# Substitutions in a minibinder against PTS lactose/cellobiose transporter subunit IIA

The target is subunit IIA of the PTS lactose/cellobiose transporter from Sneathia.

Target sequence: MTYEEISEKAMELIMCSGESKVHSMNAIKASKEYDFDTAKEEIKKANKAFSNAHEIQNELLTEETKTGKSLTNILMVHAQDHLSMALMLKDNAIEIIDVYKKIKELEEKI

Starting binder sequence: QSKFSPQSELIAELVANIIAAAAKKGDPKSTKRLLKFLKYAAKQSGLTPKVAEKIIKRLKNGDKEALKEARDIIRDVQ

The two are predicted to dock like this:
Amino acid sequence: MTYEEISEKAMELIMCSGESKVHSMNAIKASKEYDFDTAKEEIKKANKAFSNAHEIQNELLTEETKTGKSLTNILMVHAQDHLSMALMLKDNAIEIIDVYKKIKELEEKI
Amino acid sequence: QSKFSPQSELIAELVANIIAAAAKKGDPKSTKRLLKFLKYAAKQSGLTPKVAEKIIKRLKNGDKEALKEARDIIRDVQ
């Protein structure tokens, strides 16, 4: 892969990771309003966007394995940070939803 | 985001320059993929996909103001 091709893949990773982060944030926002149906749907969308990013990552791993040539440039390193942040935000959003479910349950007992 | 890190500014400049170079070359496959990214960035800035389409057309012609506009919307997603 050329520098340009690697950079385009990096931009695609940033885009898919960003879409996942948006949906994770929407899930948190919905859970603050106790709208757990919307929160659940937004997590599904975050998972789908993250899966698309993971497919791009698998393509890059397959290409590097076949050629033995590094596909790393500074933009790709930046893109990997976005991928990791998207995963962490998604996992944390799931935990935050569970916290708001517990808060609502406790409020109903008072 | 109202705060932009120095890293976000440098990455946005790099990405905008890559998109501009690809637009000037005119490769249809690269232009299509890079337009998709630019549309995503425009949307995250509260803009329409048509803004991205106009920016890429102006970048094909070497428009330096389009390069600055591209950098600004790309920065928001870095």
């Amino acid at each position: 892969m050329t520098y340009e091709e690697i950079s385009e893949k990096a931009m695609e990773l940033i885009m898919c990771s960003g879409e996942s982060k948006v949906h994770s944030m929407n899930a948190i926002k919905a859970s603050k309003e106790y709208d757990f149906d919307t929160a659940k749907e937004e997590i599904k969308k975050a998972n789908k966007a993250f899966s698309n990013a993971h497919e791009i990552q698998n393509e890059l791993l397959t290409e590097e394995t076949k050629t033995g040539k590094s596909l790393t440039n500074i933009l790709m390193v930046h893109a990997q940070d976005h991928l990791s942040m998207a995963l962490m935000l998604k996992d944390n959003a799931i935990e935050i939803i569970d916290v708001y479910k517990k808060i609502k349950e406790l409020e109903e007992k008072i | 985001q109202s705060k932009f890190s120095p890293q976000s500014e440098l990455i946005a400049e790099l990405v905008a320059n890559i998109i501009a170079a690809a637009a000037k070359k005119g490769d249809p496959k690269s232009t299509k993929r890079l337009l998709k990214f630019l549309k995503y960035a425009a949307k995250q800035s509260g803009l329409t996909p048509k803004v991205a389409e106009k920016i890429i057309k102006r970048l094909k012609n070497g428009d330096k103001e389009a390069l600055k506009e591209a950098r600004d919307i790309i920065r928001d997603v870095q």

Every structure and binding outcome here is a computed prediction, not a measurement.

## Binder helix 1 and the target's Glu4 and Glu8

Trial 1 puts tyrosine in place of Ile18 and methionine in place of Ile19 on the binder's helix 1, and valine in place of Lys36 on helix 2. The design is predicted to bind worse than the starting one, which remains the incumbent, or best so far. Ile18 rests against the target's Met11. Tyr18 keeps that contact and adds hydrogen bonds to the target's Glu8 and the backbone of its Glu4. However, Met19 loses a faint contact with target Met11, and binder Leu34 leaves target Glu8. Val36, like the lysine, lies against target Met15. New hydrogen bonds thus do not guarantee a better design.

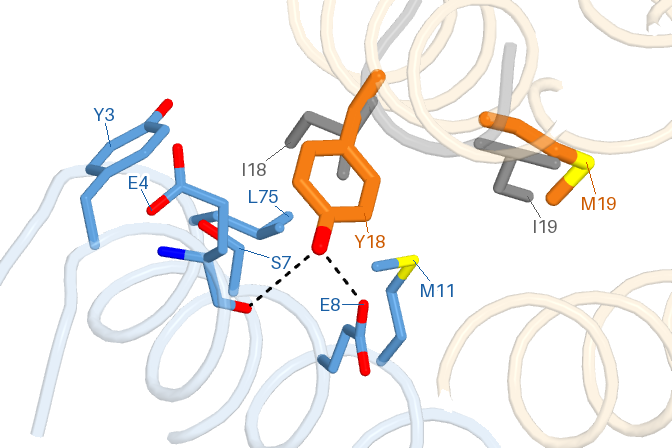
Tyrosine in place of Ile18 and methionine in place of Ile19, with old side chains gray, new ones orange and target residues, including Glu4, Glu8 and Met11, blue. Only one of the repeated predictions is pictured each time, with dashes for its possible hydrogen bonds; some don't hold up in repeat predictions, and the text doesn't count them.

Trial 2 places glutamine in place of Ala22 on helix 1, and predicted affinity is higher. Alanine has no lasting contact with the target, whereas the longer glutamine lies against target Glu4 and hydrogen-bonds to Glu8. An amide can donate a hydrogen bond to a carboxylate, which probably suits this acidic patch. Binder Ile18 also gains contact with target Ser7, while binder Leu34 loses target Met11. The Gln22 design becomes the incumbent.

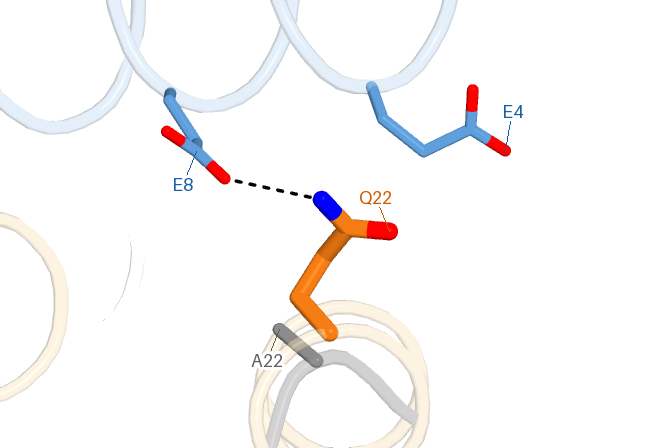
Glutamine in place of Ala22, beside target Glu4 and Glu8.

## The target surface from Met11 to His78

Trial 3 introduces methionine in place of both Val15 and Ile18 on helix 1, and tryptophan in place of Val77 on helix 4. The result is expected to be a far weaker binder and is discarded. The binder's new Met15 keeps valine's contacts with target Met11 and Leu75, and Trp77 presses against target Ile14 and His82, which Val77 only grazes. But Met18 loses target Tyr3, and binder Leu34 loses target Glu8. Longer or bulkier side chains may disturb a close fit made by compact, branched ones.

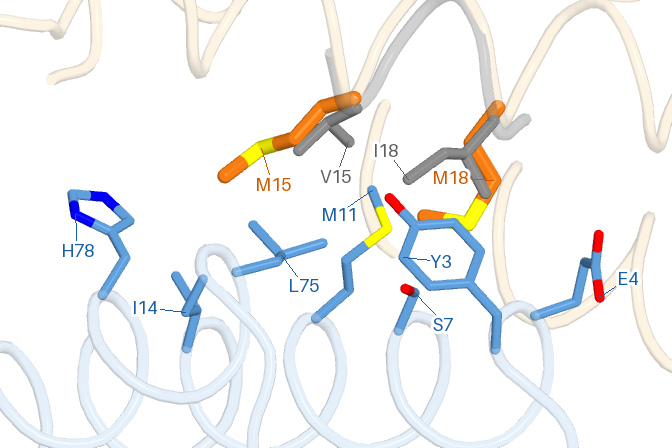
Methionine in place of Val15 and of Ile18, with target residues including Tyr3, Ser7, Met11 and Leu75.

Trial 4 combines methionine in place of Ile11 on helix 1, alanine in place of Ser45 on helix 2, and methionine in place of Gln78 at the binder's C terminus. Predicted affinity is about the same, so the incumbent stays. Ile11 touches target His78, and methionine there also reaches Ile74 and Leu75. Met78 gives up glutamine's packing and side-chain hydrogen bond with target His78, but meets target Ile14 and has backbone hydrogen bonds to His78 as well as His82. Position 45 makes no steady contact either way. The gains and losses may cancel.

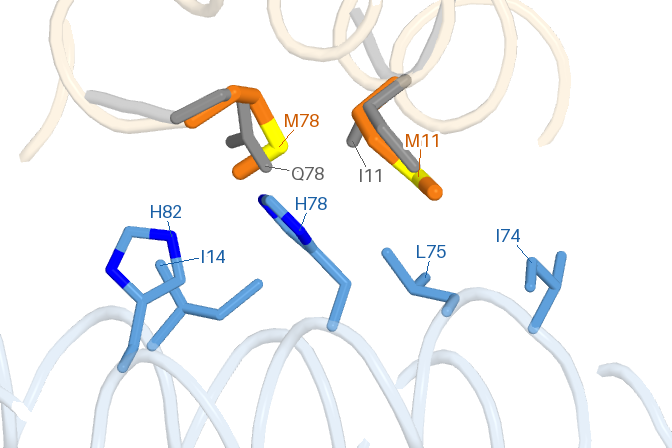
Methionine in place of Ile11 and of Gln78, with target Ile14, Ile74, Leu75, His78 and His82.

## The aromatic residues of binder helix 2

In trial 5, serine in place of Phe37 is predicted to impair binding greatly, and it is not kept. The phenyl ring sits against the target's Met11 and Ile14, while serine merely brushes target Met11, Glu12 and Met15. Because this substitution comes alone, the loss can be assigned to position 37. A small polar side chain probably leaves this hydrophobic surface poorly covered.

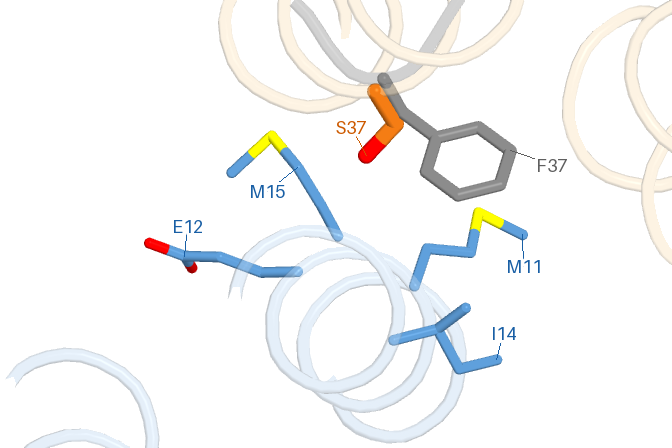
Serine in place of Phe37, with target Met11, Glu12, Ile14 and Met15.

Trial 6 has valine in place of Leu14 and leucine in place of Ile19 on helix 1, with phenylalanine in place of Tyr40 on helix 2. It is predicted to bind worse than the incumbent. Val14 loses leucine's marginal contacts with target Tyr3, Ile74 and Leu75, and Leu19 only skims target Met11, against which Ile19 rests. Phe40 covers target Met15, Gly18 and Glu19 as tyrosine does. Looser packing along helix 1 is a plausible cause, though the missing hydroxyl could also matter.

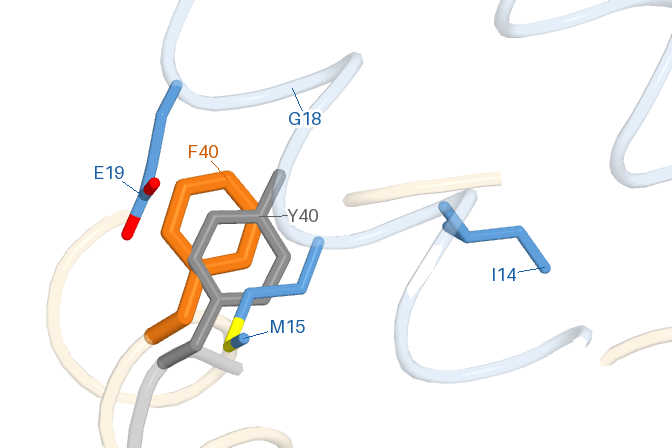
Phenylalanine in place of Tyr40, with target Ile14, Met15, Gly18 and Glu19.

## From binder helix 3 to the C-terminal edge of the interface

Trial 7 tests glutamate in place of Lys57 on helix 3. Predicted binding is essentially unchanged, and the incumbent stands. Neither side chain stays in touch with the target, which probably explains why reversing the charge matters so little.

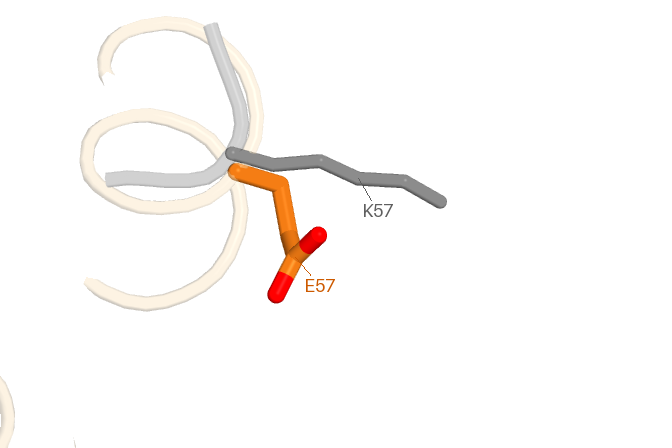
Glutamate in place of Lys57, with no target residue near enough to draw.

With serine in place of Asp63, the design in trial 8 is expected to bind about as well as the incumbent. This loop position has no steady target contact before or after, and Asp63 is retained.

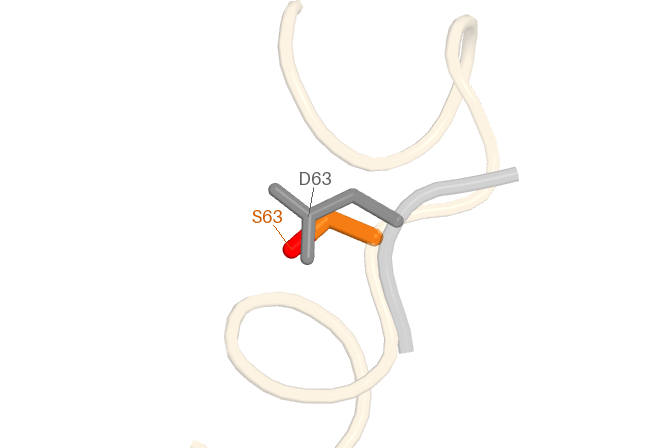
Serine in place of Asp63, with no target residue close enough to show.

Trial 9 again uses methionine in place of Ile11 and of Gln78, now with tyrosine in place of Asp76 on helix 4. This set is predicted to improve binding, and all three substitutions enter the incumbent. Binder Met11 touches target His78, as isoleucine does. Met78 again trades glutamine's side-chain contacts for nonpolar packing against target Ile14, with backbone hydrogen bonds to His78 and His82. Neither residue at position 76 engages the target. The design differs from that of trial 4 only at positions 45 and 76, so the contacts do not explain why it fares better.

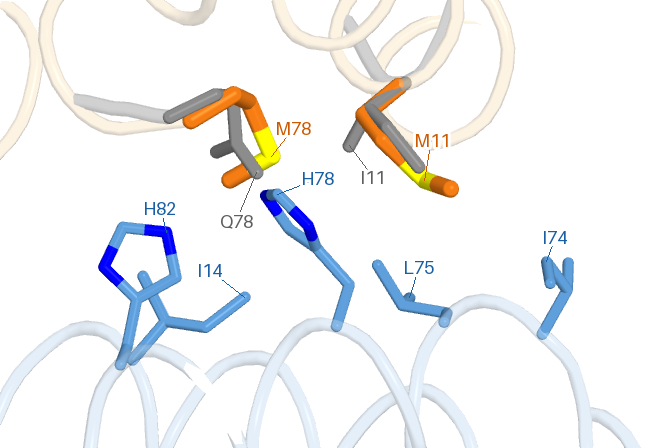
Methionine in place of Gln78 and of Ile11, near target Ile14, Ile74, Leu75, His78 and His82.

## Around the target's Glu8, and outside the interface

Trial 10 brings glutamate in place of Gln7 and arginine in place of Gln22 on helix 1, plus valine in place of Leu34 on helix 2. Predicted affinity is lower, and the incumbent holds. Gln7 lies against target His78 and hydrogen-bonds to it, but Glu7 does neither. Arg22 stays against target Glu4 and turns the hydrogen bond with Glu8 into a salt bridge. Val34 still touches target Glu8, and binder Met11 gains target Ile74. The lost hold on His78 may contribute to the decline.

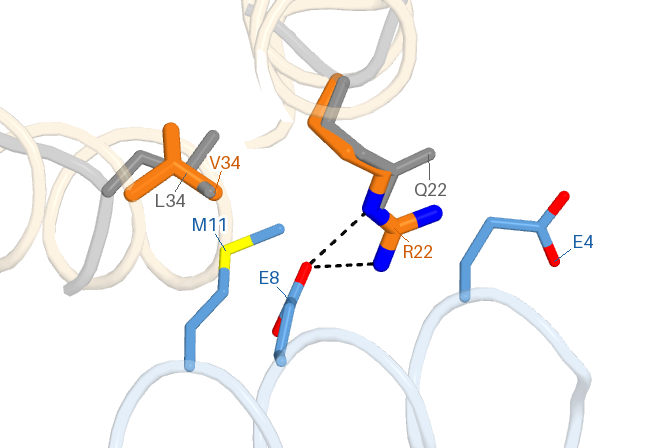
Arginine in place of Gln22 and valine in place of Leu34, with target Glu4, Glu8 and Met11.

Trial 11 repeats arginine in place of Gln22 and valine in place of Leu34, adding histidine in place of Gln44 on helix 2. This too is expected to be a weaker binder than the incumbent. The salt bridge to target Glu8 forms again, position 44 only grazes target Val22 with either side chain, and binder Tyr40 loses target Gly18. Suspicion falls on the pair shared with trial 10, although its members cannot be separated. An exposed salt bridge often gains little, because both charges must shed some water to form it.

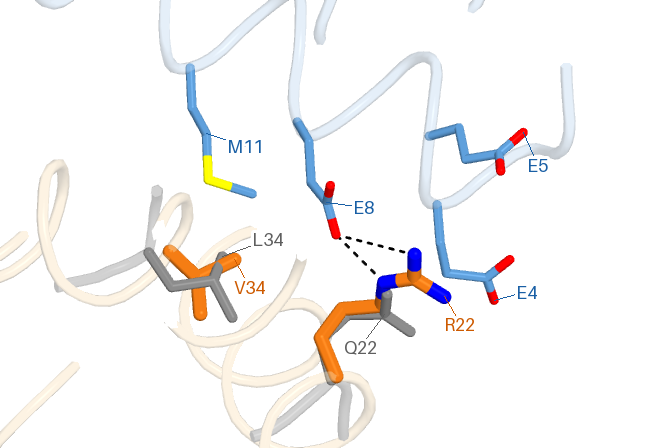
Arginine in place of Gln22 and valine in place of Leu34, beside target Glu4, Glu5, Glu8 and Met11.

In trial 12, aspartate in place of Lys54 leaves predicted affinity about level and is not adopted. As in trial 7, the charge reversal falls on a helix 3 position with no lasting target contact.

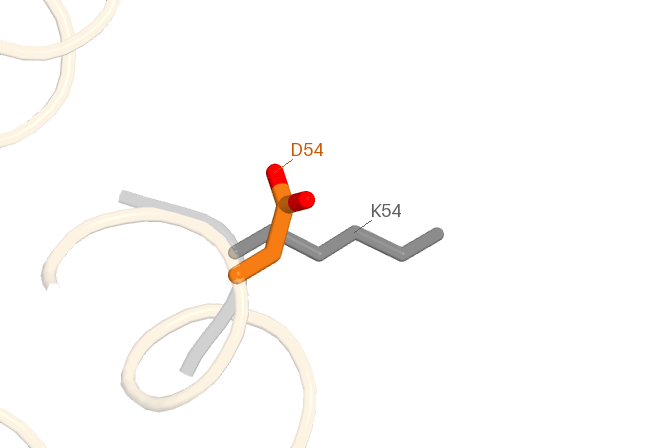
Aspartate in place of Lys54, with no target residue near enough to appear.

## The binding faces of helices 1 and 2

Trial 13 sets phenylalanine in place of the binder's Met11 and lysine in place of Ala21 on helix 1, with isoleucine in place of Thr31 on helix 2. The design is predicted to bind better and becomes the incumbent. Where methionine meets only target His78, the broad ring of Phe11 also covers Ile74 and Leu75. Lys21 forms a salt bridge with target Glu4, which alanine does not reach, and position 31 stays out of contact. Both the nonpolar cover and the charge pairing may help, but neither is tested alone.

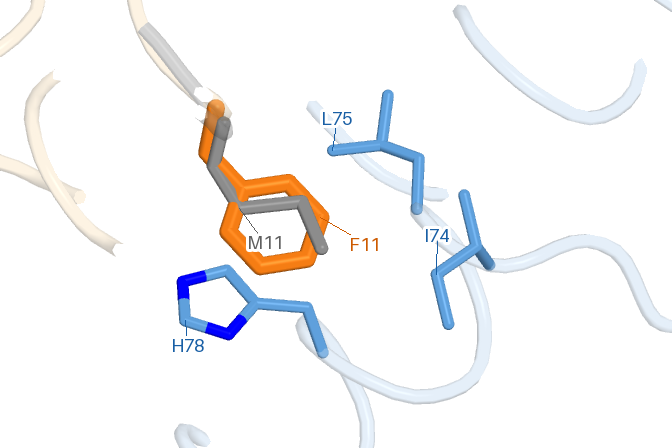
Phenylalanine in place of binder Met11, with target Ile74, Leu75 and His78.

Trial 14 carries glutamate in place of Lys21, methionine in place of Phe37 and isoleucine in place of Tyr40. Predicted affinity is far lower than the incumbent's. Glu21 has the same charge as target Glu4, and the salt bridge disappears. Met37 keeps target Met11 but exchanges Ile14 for Met15, while Ile40 no longer covers target Gly18. Elsewhere, binder Ile18 loses target Ser7 and Met11, and binder Leu34 loses Glu8, although binder Val77 gains target Met15. Such scattered changes suggest that the helices sit differently without the two rings and the salt bridge.

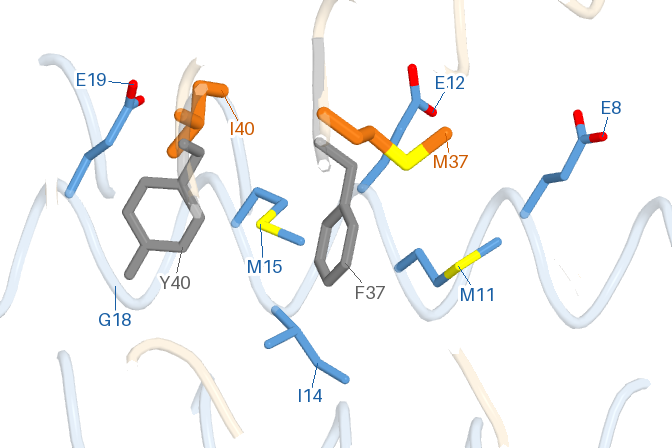
Methionine in place of Phe37 and isoleucine in place of Tyr40, with target residues including Met11, Ile14, Met15, Gly18 and Glu19.

Trial 15, tyrosine in place of Val15 on helix 1, is predicted to impair binding, so valine stays. Tyrosine keeps valine's contacts with target Met11 and Leu75, adds Ala10 and Ile14, and hydrogen-bonds to the Leu75 backbone. The binder's Leu14, Leu34 and Met78 gain contacts too. The contacts alone therefore do not explain the result. One possibility is that fitting a large ring where valine sits causes crowding that outweighs the gains.

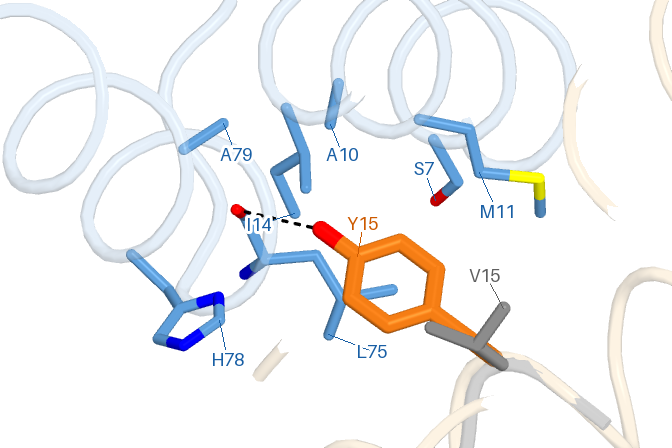
Tyrosine in place of Val15, with target residues including Ala10, Met11, Ile14 and Leu75.

Trial 16 puts isoleucine in place of both Phe11 and Met78, and arginine in place of Ile18. It is predicted to bind much worse, and none of these is kept. Ile11 retains target His78 but loses Ile74 and Leu75. Arg18 hydrogen-bonds to target Tyr3 while abandoning Ser7 and Met11, and its charge probably suits that largely nonpolar spot poorly. Ile78 touches target His78 but lacks the Ile14 contact and the backbone hydrogen bonds. Binder Leu34 also leaves target Glu8, so the damage may have several sources.

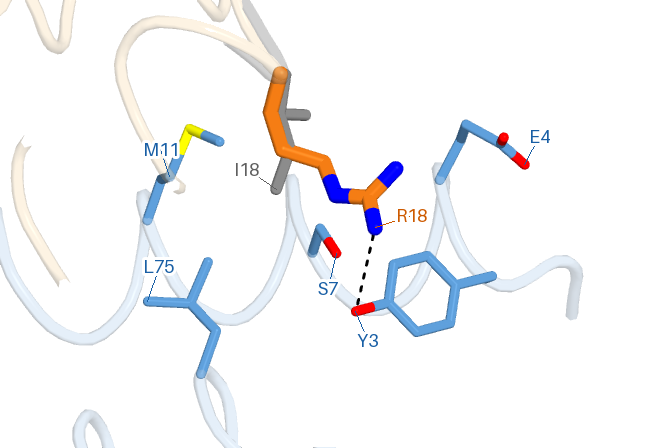
Arginine in place of Ile18, with target residues including Tyr3, Ser7 and Met11.

Trial 17 combines serine in place of Phe11, glutamate in place of Leu34 and asparagine in place of Tyr40. This is expected to be a far weaker binder than the incumbent. Ser11 keeps only target His78, and Asn40 only target Met15. Glu34 brings a negative charge close to target Glu8, where leucine simply packs. Binder Ile18 also loses target Tyr3, Ser7 and Met11. Reduced nonpolar cover and charge repulsion probably both contribute.

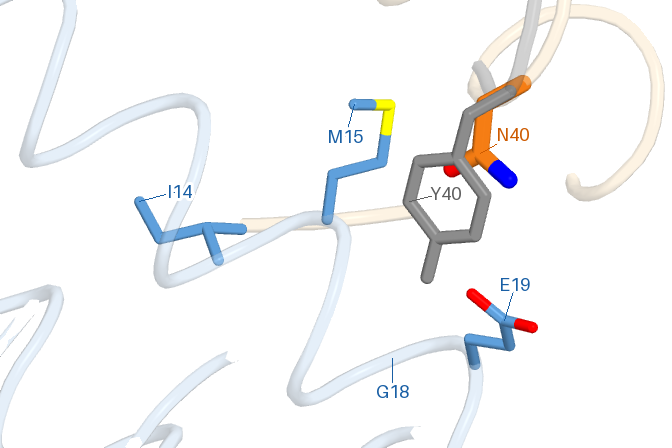
Asparagine in place of Tyr40, with target Ile14, Met15, Gly18 and Glu19.

## The whole interface

The best design is the incumbent from trial 13, which is predicted to bind far better than the start. It carries the new residues Phe11, Lys21, Gln22, Ile31, Tyr76 and Met78.

Final binder sequence: QSKFSPQSELFAELVANIIAKQAKKGDPKSIKRLLKFLKYAAKQSGLTPKVAEKIIKRLKNGDKEALKEARDIIRYVM

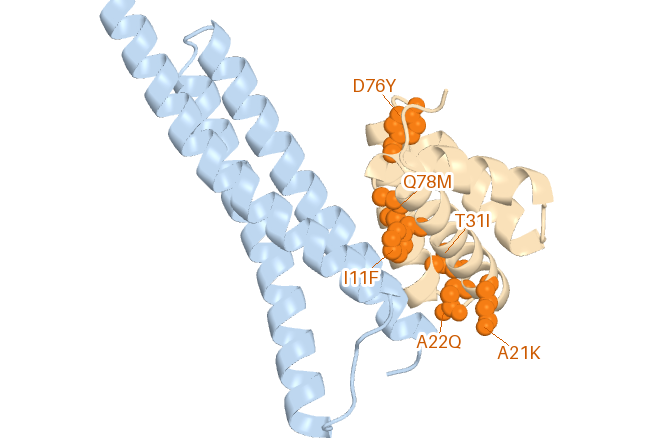
The final complex, with the target pale blue, the binder pale orange and the side chains that differ from the start as orange spheres.

The predictions favor a closely fitted hydrophobic center on the binder. The clearest evidence, from single substitutions, supports aromatic Phe37 over target Met11 and Ile14, and compact Val15 against target Met11 and Leu75. Combined substitutions point less directly to branched Ile18 and Ile19 at target Met11, the Tyr40 ring across target Met15, Gly18 and Glu19, and the Phe11 ring over target Ile74, Leu75 and His78. At the C terminus, the favored design has flexible, nonpolar Met78 against target Ile14.

Near the target's acidic Glu4 and Glu8, the predictions favor hydrogen-bond donors and some positive charge. The binder's neutral Gln22 is the only gain shown by a substitution made alone. It is accompanied by Lys21, Ser30 and Arg33, with uncharged Leu34 alongside, whereas both designs with Arg22 fare worse.

The predictions argue against shrinking the aromatic side chains, putting longer or bulkier residues at positions 15 and 18, and placing acids at positions 21 or 34 opposite the target's glutamates. The substitutions tried at binder positions 54, 57 and 63 make little difference, and extra contacts alone are no assurance of higher predicted affinity.